Substitutions in an antibody Fv against an anti-anti-sigma factor

The target is an anti-anti-sigma factor from Cytophagales, or possibly one domain of it. Every structure and every change in binding described here is predicted rather than measured.

Target sequence: MTHTIQKHEQYALVNIHESAFDDAMATELETVARGLFREGFHNLILNFATATSITSAGISILKKINMLCSRELGLMVLVSDNDDFVDLLIDGKIRDVTILPSVEEGIDAVFMNDLENEFSAESDDFNDDDMDEDGYTQSEKP

Starting design: VH: QVQLKESGPGILQPSQTLSLTCSFSGFSLSTKKIRASWIRQPSGKGLEWLAHISRKDYEYYNPSLKSRLKISKDTSNNQVFLKITSVDTADTATYYCVQIVKSYWGQGTSVTVSS VL: DIVLTQSPGSLAVSLGQRATISCRASESLSPILPHFFHWYQQKPGQPPKLLIYRASTRESGIPDRFSGSGSRTDFTLTINPVEADDVATYYCQQIRRFIMTFGAGTKLEIK

A model of the two together, with the target as the first chain:
């Protein structure tokens, strides 16, 4: 998988330079994401800069990464300005996923999510053992 | 409900380090989730944000002051701290700790840097 | 840094009339995520008090005669009708990417 990683204090940006996101790339992305989680990242921006297709294994890995980010009150952002590819992501039915057309909007979404978590005294004051009642934050689109 | 109270030295001389403490009370708080901003206001003037420490321990600083600022927290004692190095008379202000946007402001602590 | 320019610096309004306070951001705030903009009221000898968050949502306990509007670069606080209790200084604030800036303030007085 041709990719670059930019690490910032609050998020990691993974730029993916593949036109077809296949099963082998899904496995590699999982390895990359788990490494970033071990480094303490909870917000991941996955930029599908040139992607036009994704396999069902690709969607399954995105579901897993989305769940792992959400457990830490973080955000997984999927970036694509390709409408057909965005339709494939939407069709994947990833729970509460954030899909945005640019990296700059993805960065804003990450900080908006973190800011909303700073306001939400109730969700954090009691327990974060399993993200139980409502791990969802009111971050952006319906 | 969370209550915040600032404490500080009152009076400093130039070149000293200003140390401020924000103490949280109201035990509905999780000690893991302490977060606050520091905002200052010189007498008769506007508001200036200084720093924020997040529930995830991220530190954010006013870029124009960043080299002089250090924010930290002590979760076991429900406290947030701010240090400002190399103070001068321009640092004379009321200092507020704030749990941002939720309108939980402390009453402020006055700091005078006397030349 | 995003500079917030408030206007006017001071405003004198008759009781029962409308007060309008403008705040302009030096850069466009996100067109998709417009909610990093807030309004505060500060009375003498008191800390600031949140009035409006996310440009247009009133904080709990704030009367509906306070309203906020705007997006991108141009934001407005409206007080209608103005009451004697509204004598205060009003500040706009933006918090894009946790870098917080305030407007210089607008002092509201009763004519």
């Amino acid at each position: 998988m041709t990719h670059t990683i930019q690490k910032h204090e609050q998020y990691a940006l993974v730029n993916i330079h593949e036109s077809a996101f296949d099963d082998a790339m899904a496995t590699e992305l999982e390895t990359v994401a788990r490494g970033l989680f071990r480094e303490g990242f909870h917000n991941l921006i996955l930029n599908f800069a040139t992607a036009t297709s994704i396999t069902s294994a690709g969607i399954s890995i995105l579901k897993k990464i989305n769940m792992l980010c959400s457990r830490e009150l973080g955000l997984m952002v999927l970036v694509s300005d390709n409408d057909d590819f965005v339709d494939l992501l939407i069709d994947g039915k990833i729970r509460d996923v954030t899909i945005l057309p640019s990296v700059e909007e993805g960065i804003d979404a990450v900080f908006m999510n973190d800011l909303e978590n700073e306001f939400s005294a109730e969700s954090d004051d009691f327990n974060d053992d399993d993200m139980d009642e409502d791990g969802y934050t009111q971050s952006e689109k319906p | 409900q969370v209550q915040l109270k600032e404490s500080g030295p009152g009076i400093l001389q130039p070149s000293q380090t200003l140390s401020l403490t924000c103490s949280f009370s109201g035990f509905s708080l999780s000690t893991k989730k302490i977060r606050a901003s520091w905002i200052r206001q010189p007498s008769g003037k506007g508001l200036e944000w200084l720093a924020h420490i997040s529930r995830k321990d991220y530190e954010y600083y006013n870029p124009s002051l960043k080299s002089r600022l250090k924010i930290s927290k002590d979760t076991s004692n429900n406290q947030v701290f701010l240090k400002i190095t190399s103070v001068d008379t321009a640092d004379t202000a009321t200092y507020y700790c704030v749990q941002i946007v939720k309108s939980y402001w402390g009453q402020g602590t006055s700091v005078t840097v006397s030349s | 840094d995003i500079v917030l320019t408030q206007s006017p610096g001071s405003l004198a309004v008759s009781l029962g009339q409308r007060a309008t306070i403008s705040c302009r951001a030096s850069e466009s705030l996100s067109p998709i995520l417009p909610h990093f903009f807030h309004w505060y009221q500060q009375k003498p000898g008191q800390p600031p008090k949140l009035l409006i968050y996310r440009a247009s949502t009133r904080e709990s306990g704030i009367p509906d005669r306070f309203s906020g509007s705007g997006s991108r670069t141009d934001f407005t606080l409206t007080i209608n009708p103005v009451e004697a209790d509204d004598v205060a200084t009003y500040y706009c604030q933006q918090i894009r990417r946790f870098i917080m800036t305030f407007g210089a303030g607008t002092k509201l007085e009763i004519k």

Binder residues are labelled HC (heavy chain) or LC (light chain), and unlabelled residues belong to the target. Numbering runs sequentially along each chain, not by an antibody scheme.

The starting Fv sits along a helical stretch from E104 to F119 that mixes acidic and hydrophobic side chains. LC R96 and LC R97 form salt bridges to D108, the latter also to E104, while LC R54 pairs with E116 and HC R55 with E118 and D124. LC F36 covers M112 and L115, and LC F98 lies against F111, D114, L115 and E118. HC I100 and HC V101 meet F119.

Step 1 combines HC K56S with LC F98L and gives a large predicted loss. In the baseline, HC K56 rests against H42 and hydrogen-bonds to the E72 backbone, while LC F98 lays its ring along the helix. The variant cannot be placed reliably. Serine's shorter reach or leucine's lack of a flat aromatic face could be responsible, and neither is kept.

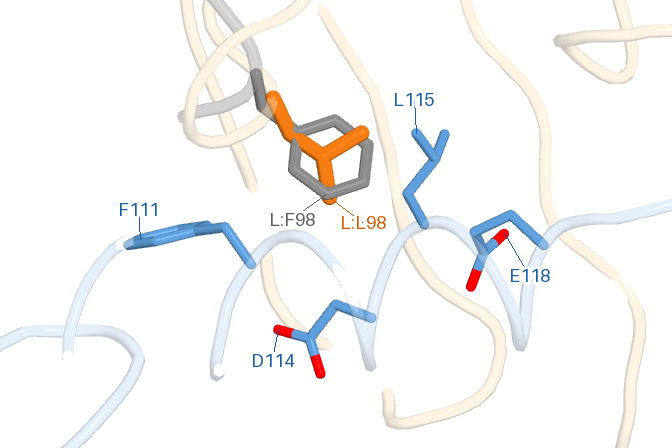
LC F98L beside F111, D114, L115 and E118, with the old side chain gray, the new one orange and target residues blue. In every panel, a dashed line is a polar contact in that particular model; the text goes by what most predictions agree on, which may be fewer bonds.

Step 2 makes HC Y60S, LC L33F and LC R96T, for a predicted loss. Beforehand, HC Y60 touches Q10 and F111, LC L33 fits against D108, A109 and M112, and LC R96 pairs with D108. The new pose is uncertain, but threonine cannot form that salt bridge, serine offers less surface, and phenylalanine may crowd the helix. The baseline stands.

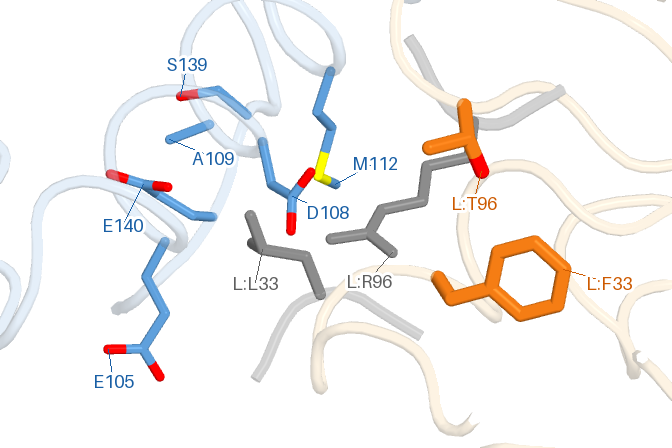
LC L33F and LC R96T overlaid on the earlier pose, near E105, D108, A109 and M112.

In step 3, HC R55S and LC L33S bring a large predicted loss. Besides its salt bridges, HC R55 hydrogen-bonds to the backbone of N117, E118 and S120, and LC L33 supplies nonpolar contact with the helix. Two small serines probably give up much of this, although there is no dependable pose to check. Both are dropped.

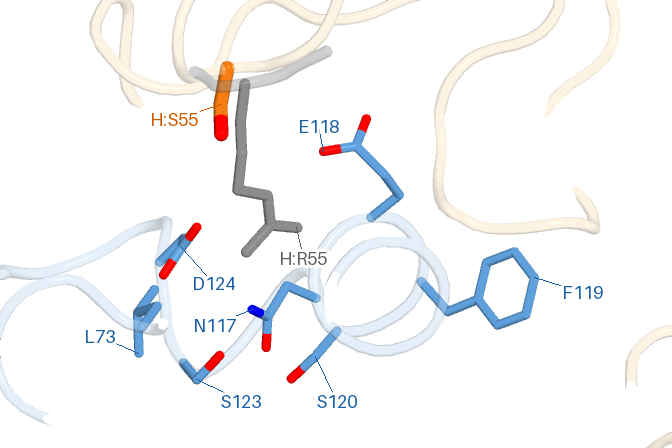
HC R55S overlaid on the earlier pose, with N117, E118, S120 and D124.

Step 4, HC K102Y alone, yields a predicted gain. The lysine in CDR-H3 only grazes F119, and the tyrosine makes no consistent contact with the target in this model, so the contacts do not explain the result. HC Y102 enters the baseline.

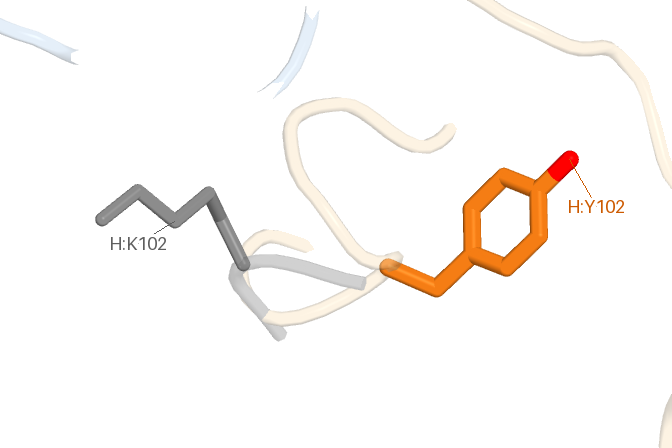
HC K102Y, with the old binder overlaid on the new pose and no target residue near enough to draw.

Step 5 pairs LC F36H with LC F98Y, and the result is a predicted gain. LC H36 gives up M112 but stays against L115, E116 and F119, adding a hydrogen bond to E116. LC Y98 retains the phenylalanine's contacts and adds hydrogen bonds to E118 and the backbone of D114 and L115. The pose shifts, bringing HC Y102 against F119 with a hydrogen bond to its backbone. Rings bearing polar groups seem to suit a helix where acids border hydrophobic residues. Both substitutions are carried forward, their separate shares unknown.

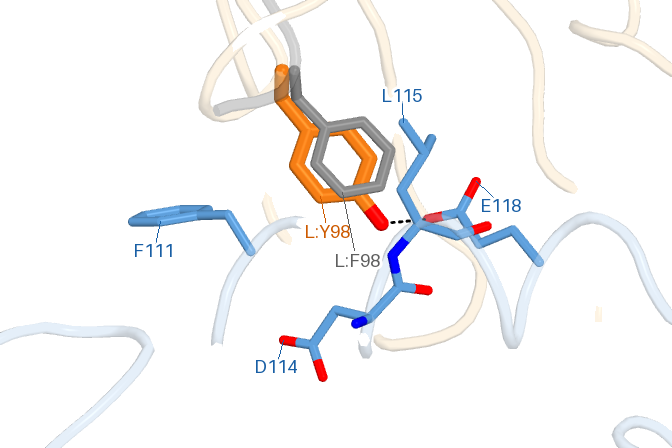
LC F98Y among F111, D114, L115 and E118.

HC S30R and LC Y98N, in step 6, produce a large predicted loss. HC R30 newly reaches D124 and the D125 backbone, but LC N98 only brushes Q10, F111 and L115. As the Fv moves, HC Y60 leaves F111 and HC Y102 leaves F119. The likelier cause is that asparagine, though polar, is too short to replace the tyrosine's packing and hydrogen bonds. The pair is discarded.

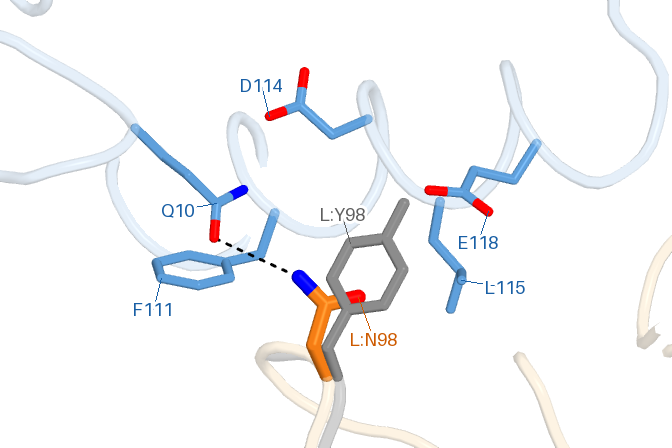
LC Y98N with Q10, F111, D114, L115 and E118.

Step 7 introduces HC K56H and LC H36K: a large predicted loss. HC H56 loses the lysine's links to H42 and E72. LC K36 forms a salt bridge to E116 and touches M112, but in the altered pose both it and HC Y102 are off F119. The new charge pair apparently cannot make up for what is given up, and the baseline is unchanged.

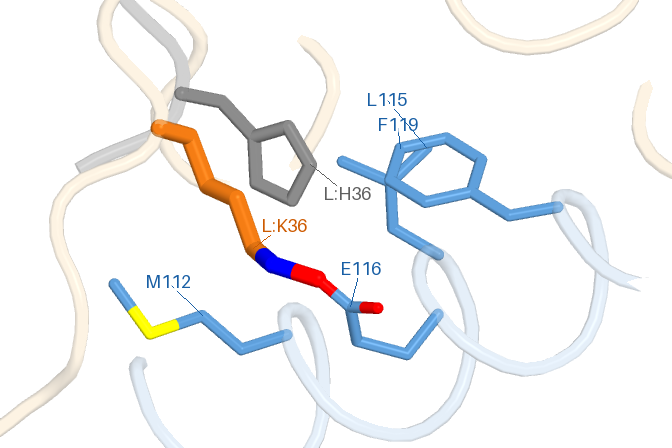
LC H36K alongside M112, L115, E116 and F119.

Step 8, HC R55D, leaves predicted binding about the same. The aspartate keeps the packing and main-chain hydrogen bond to E118, but loses the bond to the S123 backbone and puts a negative charge near E118. The pose adjusts, with HC R35 reaching E122 and HC Y102 losing its hydrogen bond to F119. HC R55 has no salt bridges in this baseline, which may be why charge reversal is tolerated. The arginine stays.

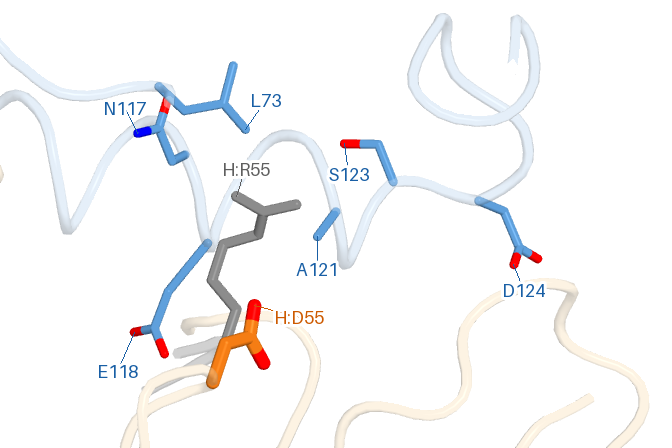
HC R55D near N117, E118, S123 and D124.

With LC Y53R in step 9, there is no clear predicted change. This framework tyrosine touches P142 at the end of the target chain, whereas arginine finds no lasting partner. The Fv moves, and the hydrogen bond from HC Y102 to F119 again disappears, suggesting that neither contact is decisive. The substitution is not retained.

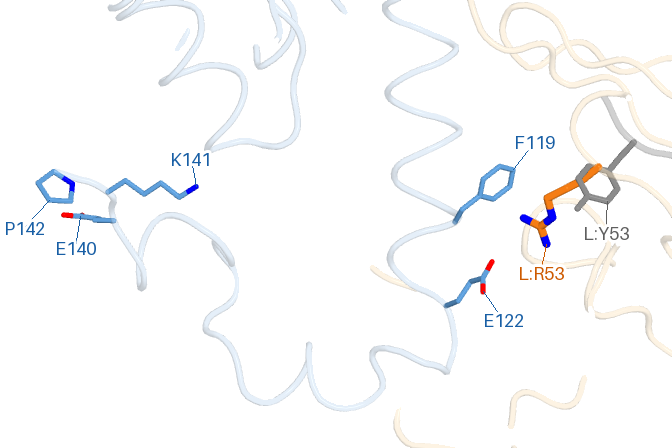
LC Y53R with F119, E122, E140, K141 and P142.

Step 10 brings together HC K33R, LC P34L and LC H35K for a predicted gain. HC R33 loses the lysine's contact with D124, and LC L34 lacks the proline's faint touch on M112. LC K35 now lies against M112, where the histidine had no regular contact. In the shifted pose LC I32 meets A109, while LC R54 loses its salt bridge to E116. A better seating of CDR-L1 on the helix is plausible, but no single substitution can be credited. All three join the baseline.

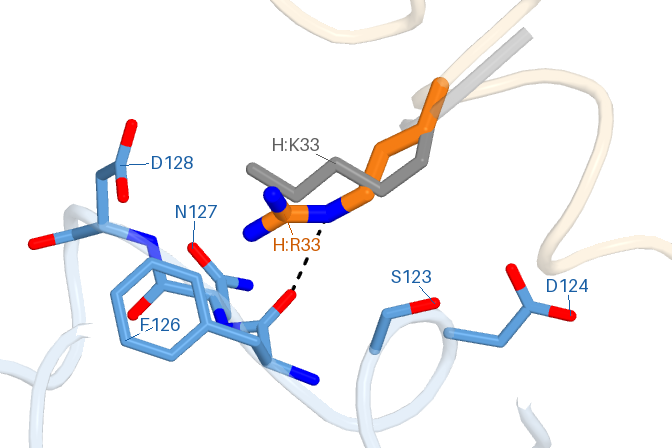
HC K33R beside S123, D124, F126, N127 and D128.

Step 11 applies HC R55D to this new baseline and is about neutral for predicted binding. Here the arginine merely leans on E118. With aspartate the pose changes, that packing goes, and like charges sit close together. A positive charge again appears dispensable at this position, but the baseline stays as it is.

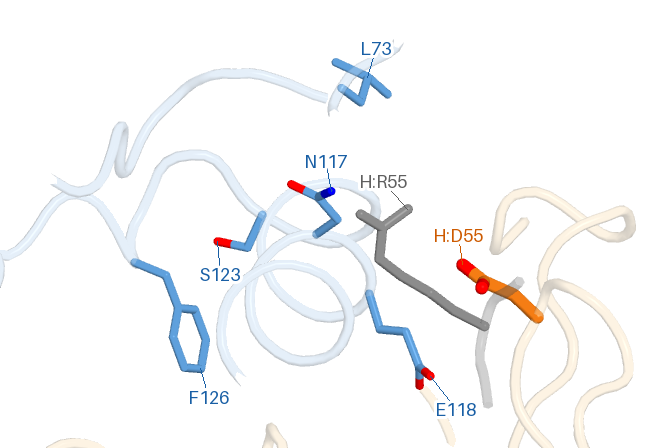
HC R55D with L73, N117, E118, S123 and F126.

In step 12, HC Y102Q and LC Y98N give a predicted loss. HC Q102 still contacts F119, and HC R35 picks up E122, but LC N98 trades the tyrosine's packing and hydrogen bonds for glancing contacts. The parallel with step 6 points to LC Y98N, although neither step isolates it. Both tyrosines are kept.

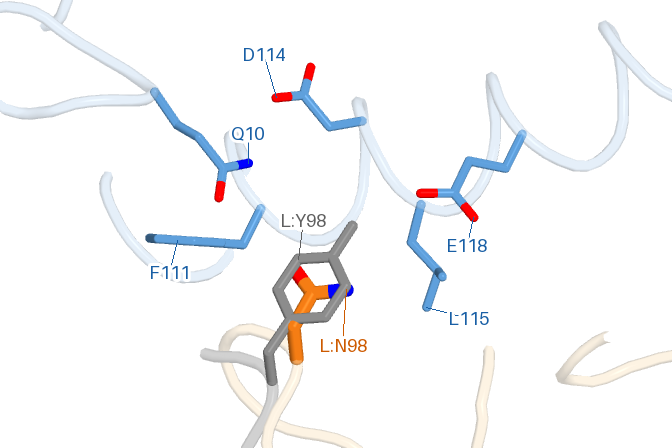
LC Y98N shown against Q10, F111, D114, L115 and E118.

Step 13 consists of HC R33G, LC R97W and LC Y98F, and a large predicted loss follows. Neither residue at HC 33 engages the target consistently. LC W97 still covers I107 and F111 and hydrogen-bonds to D108, but the salt bridges to E104 and D108 are gone, as is the bond to the E104 backbone. LC F98 keeps its packing without the tyrosine's hydrogen bonds. The changed pose restores polar links from HC R55 to E118 and from LC R54 to E116, which apparently do not compensate for those lost in CDR-L3. The set is dropped.

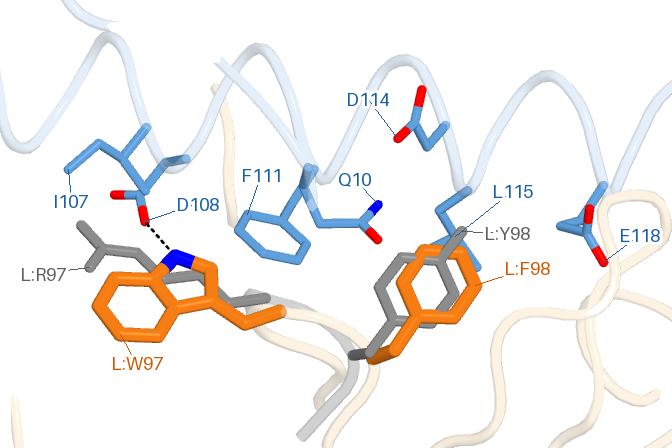
LC Y98F and LC R97W with I107, D108, F111, D114, L115 and E118.

Step 14 makes HC R55W and LC R54N, giving a predicted gain. Where HC R55 touched only E118, the tryptophan spreads over N117 and E118, and its main chain hydrogen-bonds to E118 as the pose resettles. LC 54 has no persistent target contact before or after. The broad indole ring is the more visible explanation, though an indirect effect of LC R54N cannot be excluded. Both are kept.

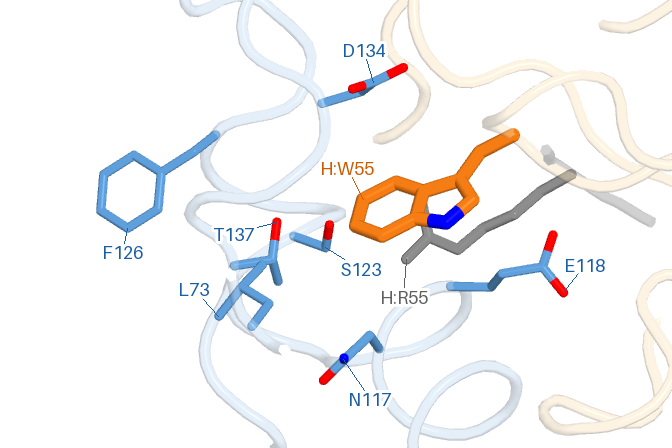
HC R55W beside L73, N117, E118, S123 and F126.

The baseline after step 14 is the best design of the run, with a confidently modelled interface and a large predicted gain over the start. It carries HC K33R, HC R55W, HC K102Y, LC P34L, LC H35K, LC F36H, LC R54N and LC F98Y.

Final design: VH: QVQLKESGPGILQPSQTLSLTCSFSGFSLSTKRIRASWIRQPSGKGLEWLAHISWKDYEYYNPSLKSRLKISKDTSNNQVFLKITSVDTADTATYYCVQIVYSYWGQGTSVTVSS VL: DIVLTQSPGSLAVSLGQRATISCRASESLSPILLKHFHWYQQKPGQPPKLLIYNASTRESGIPDRFSGSGSRTDFTLTINPVEADDVATYYCQQIRRYIMTFGAGTKLEIK

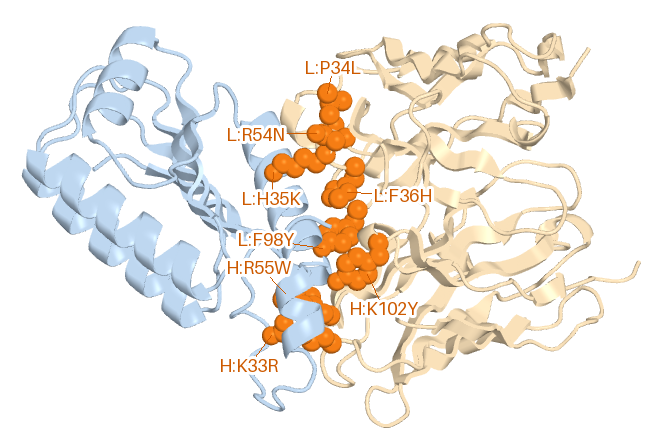
The final complex, with the target pale blue, the binder pale orange and side chains that differ from the start as orange spheres.

The predictions favor a binder that covers the hydrophobic face formed by F111, M112, L115 and F119 while giving the neighboring acids polar partners. In CDR-L3, that means arginines at LC 96 and LC 97 for D108 and E104, and tyrosine at LC 98 for both packing and hydrogen bonding. In CDR-L1, the favored combination has LC H36 bonding to E116, with LC I32 and LC K35 against M112. Tyrosine is preferred to lysine at HC 102, which ends up on F119 beside HC V101. HC R35 and HC H52 hydrogen-bond to E118, while HC 55 accommodates a broad ring and appears not to need a charge.

The predictions argue against small side chains at LC 98, removal of the CDR-L3 arginines, and replacement of LC L33 or HC K56, though each warning rests on combined substitutions. Adding positive charge is not enough by itself on this acidic target: even a new salt bridge can accompany a predicted loss when packing and hydrogen bonds are given up in exchange.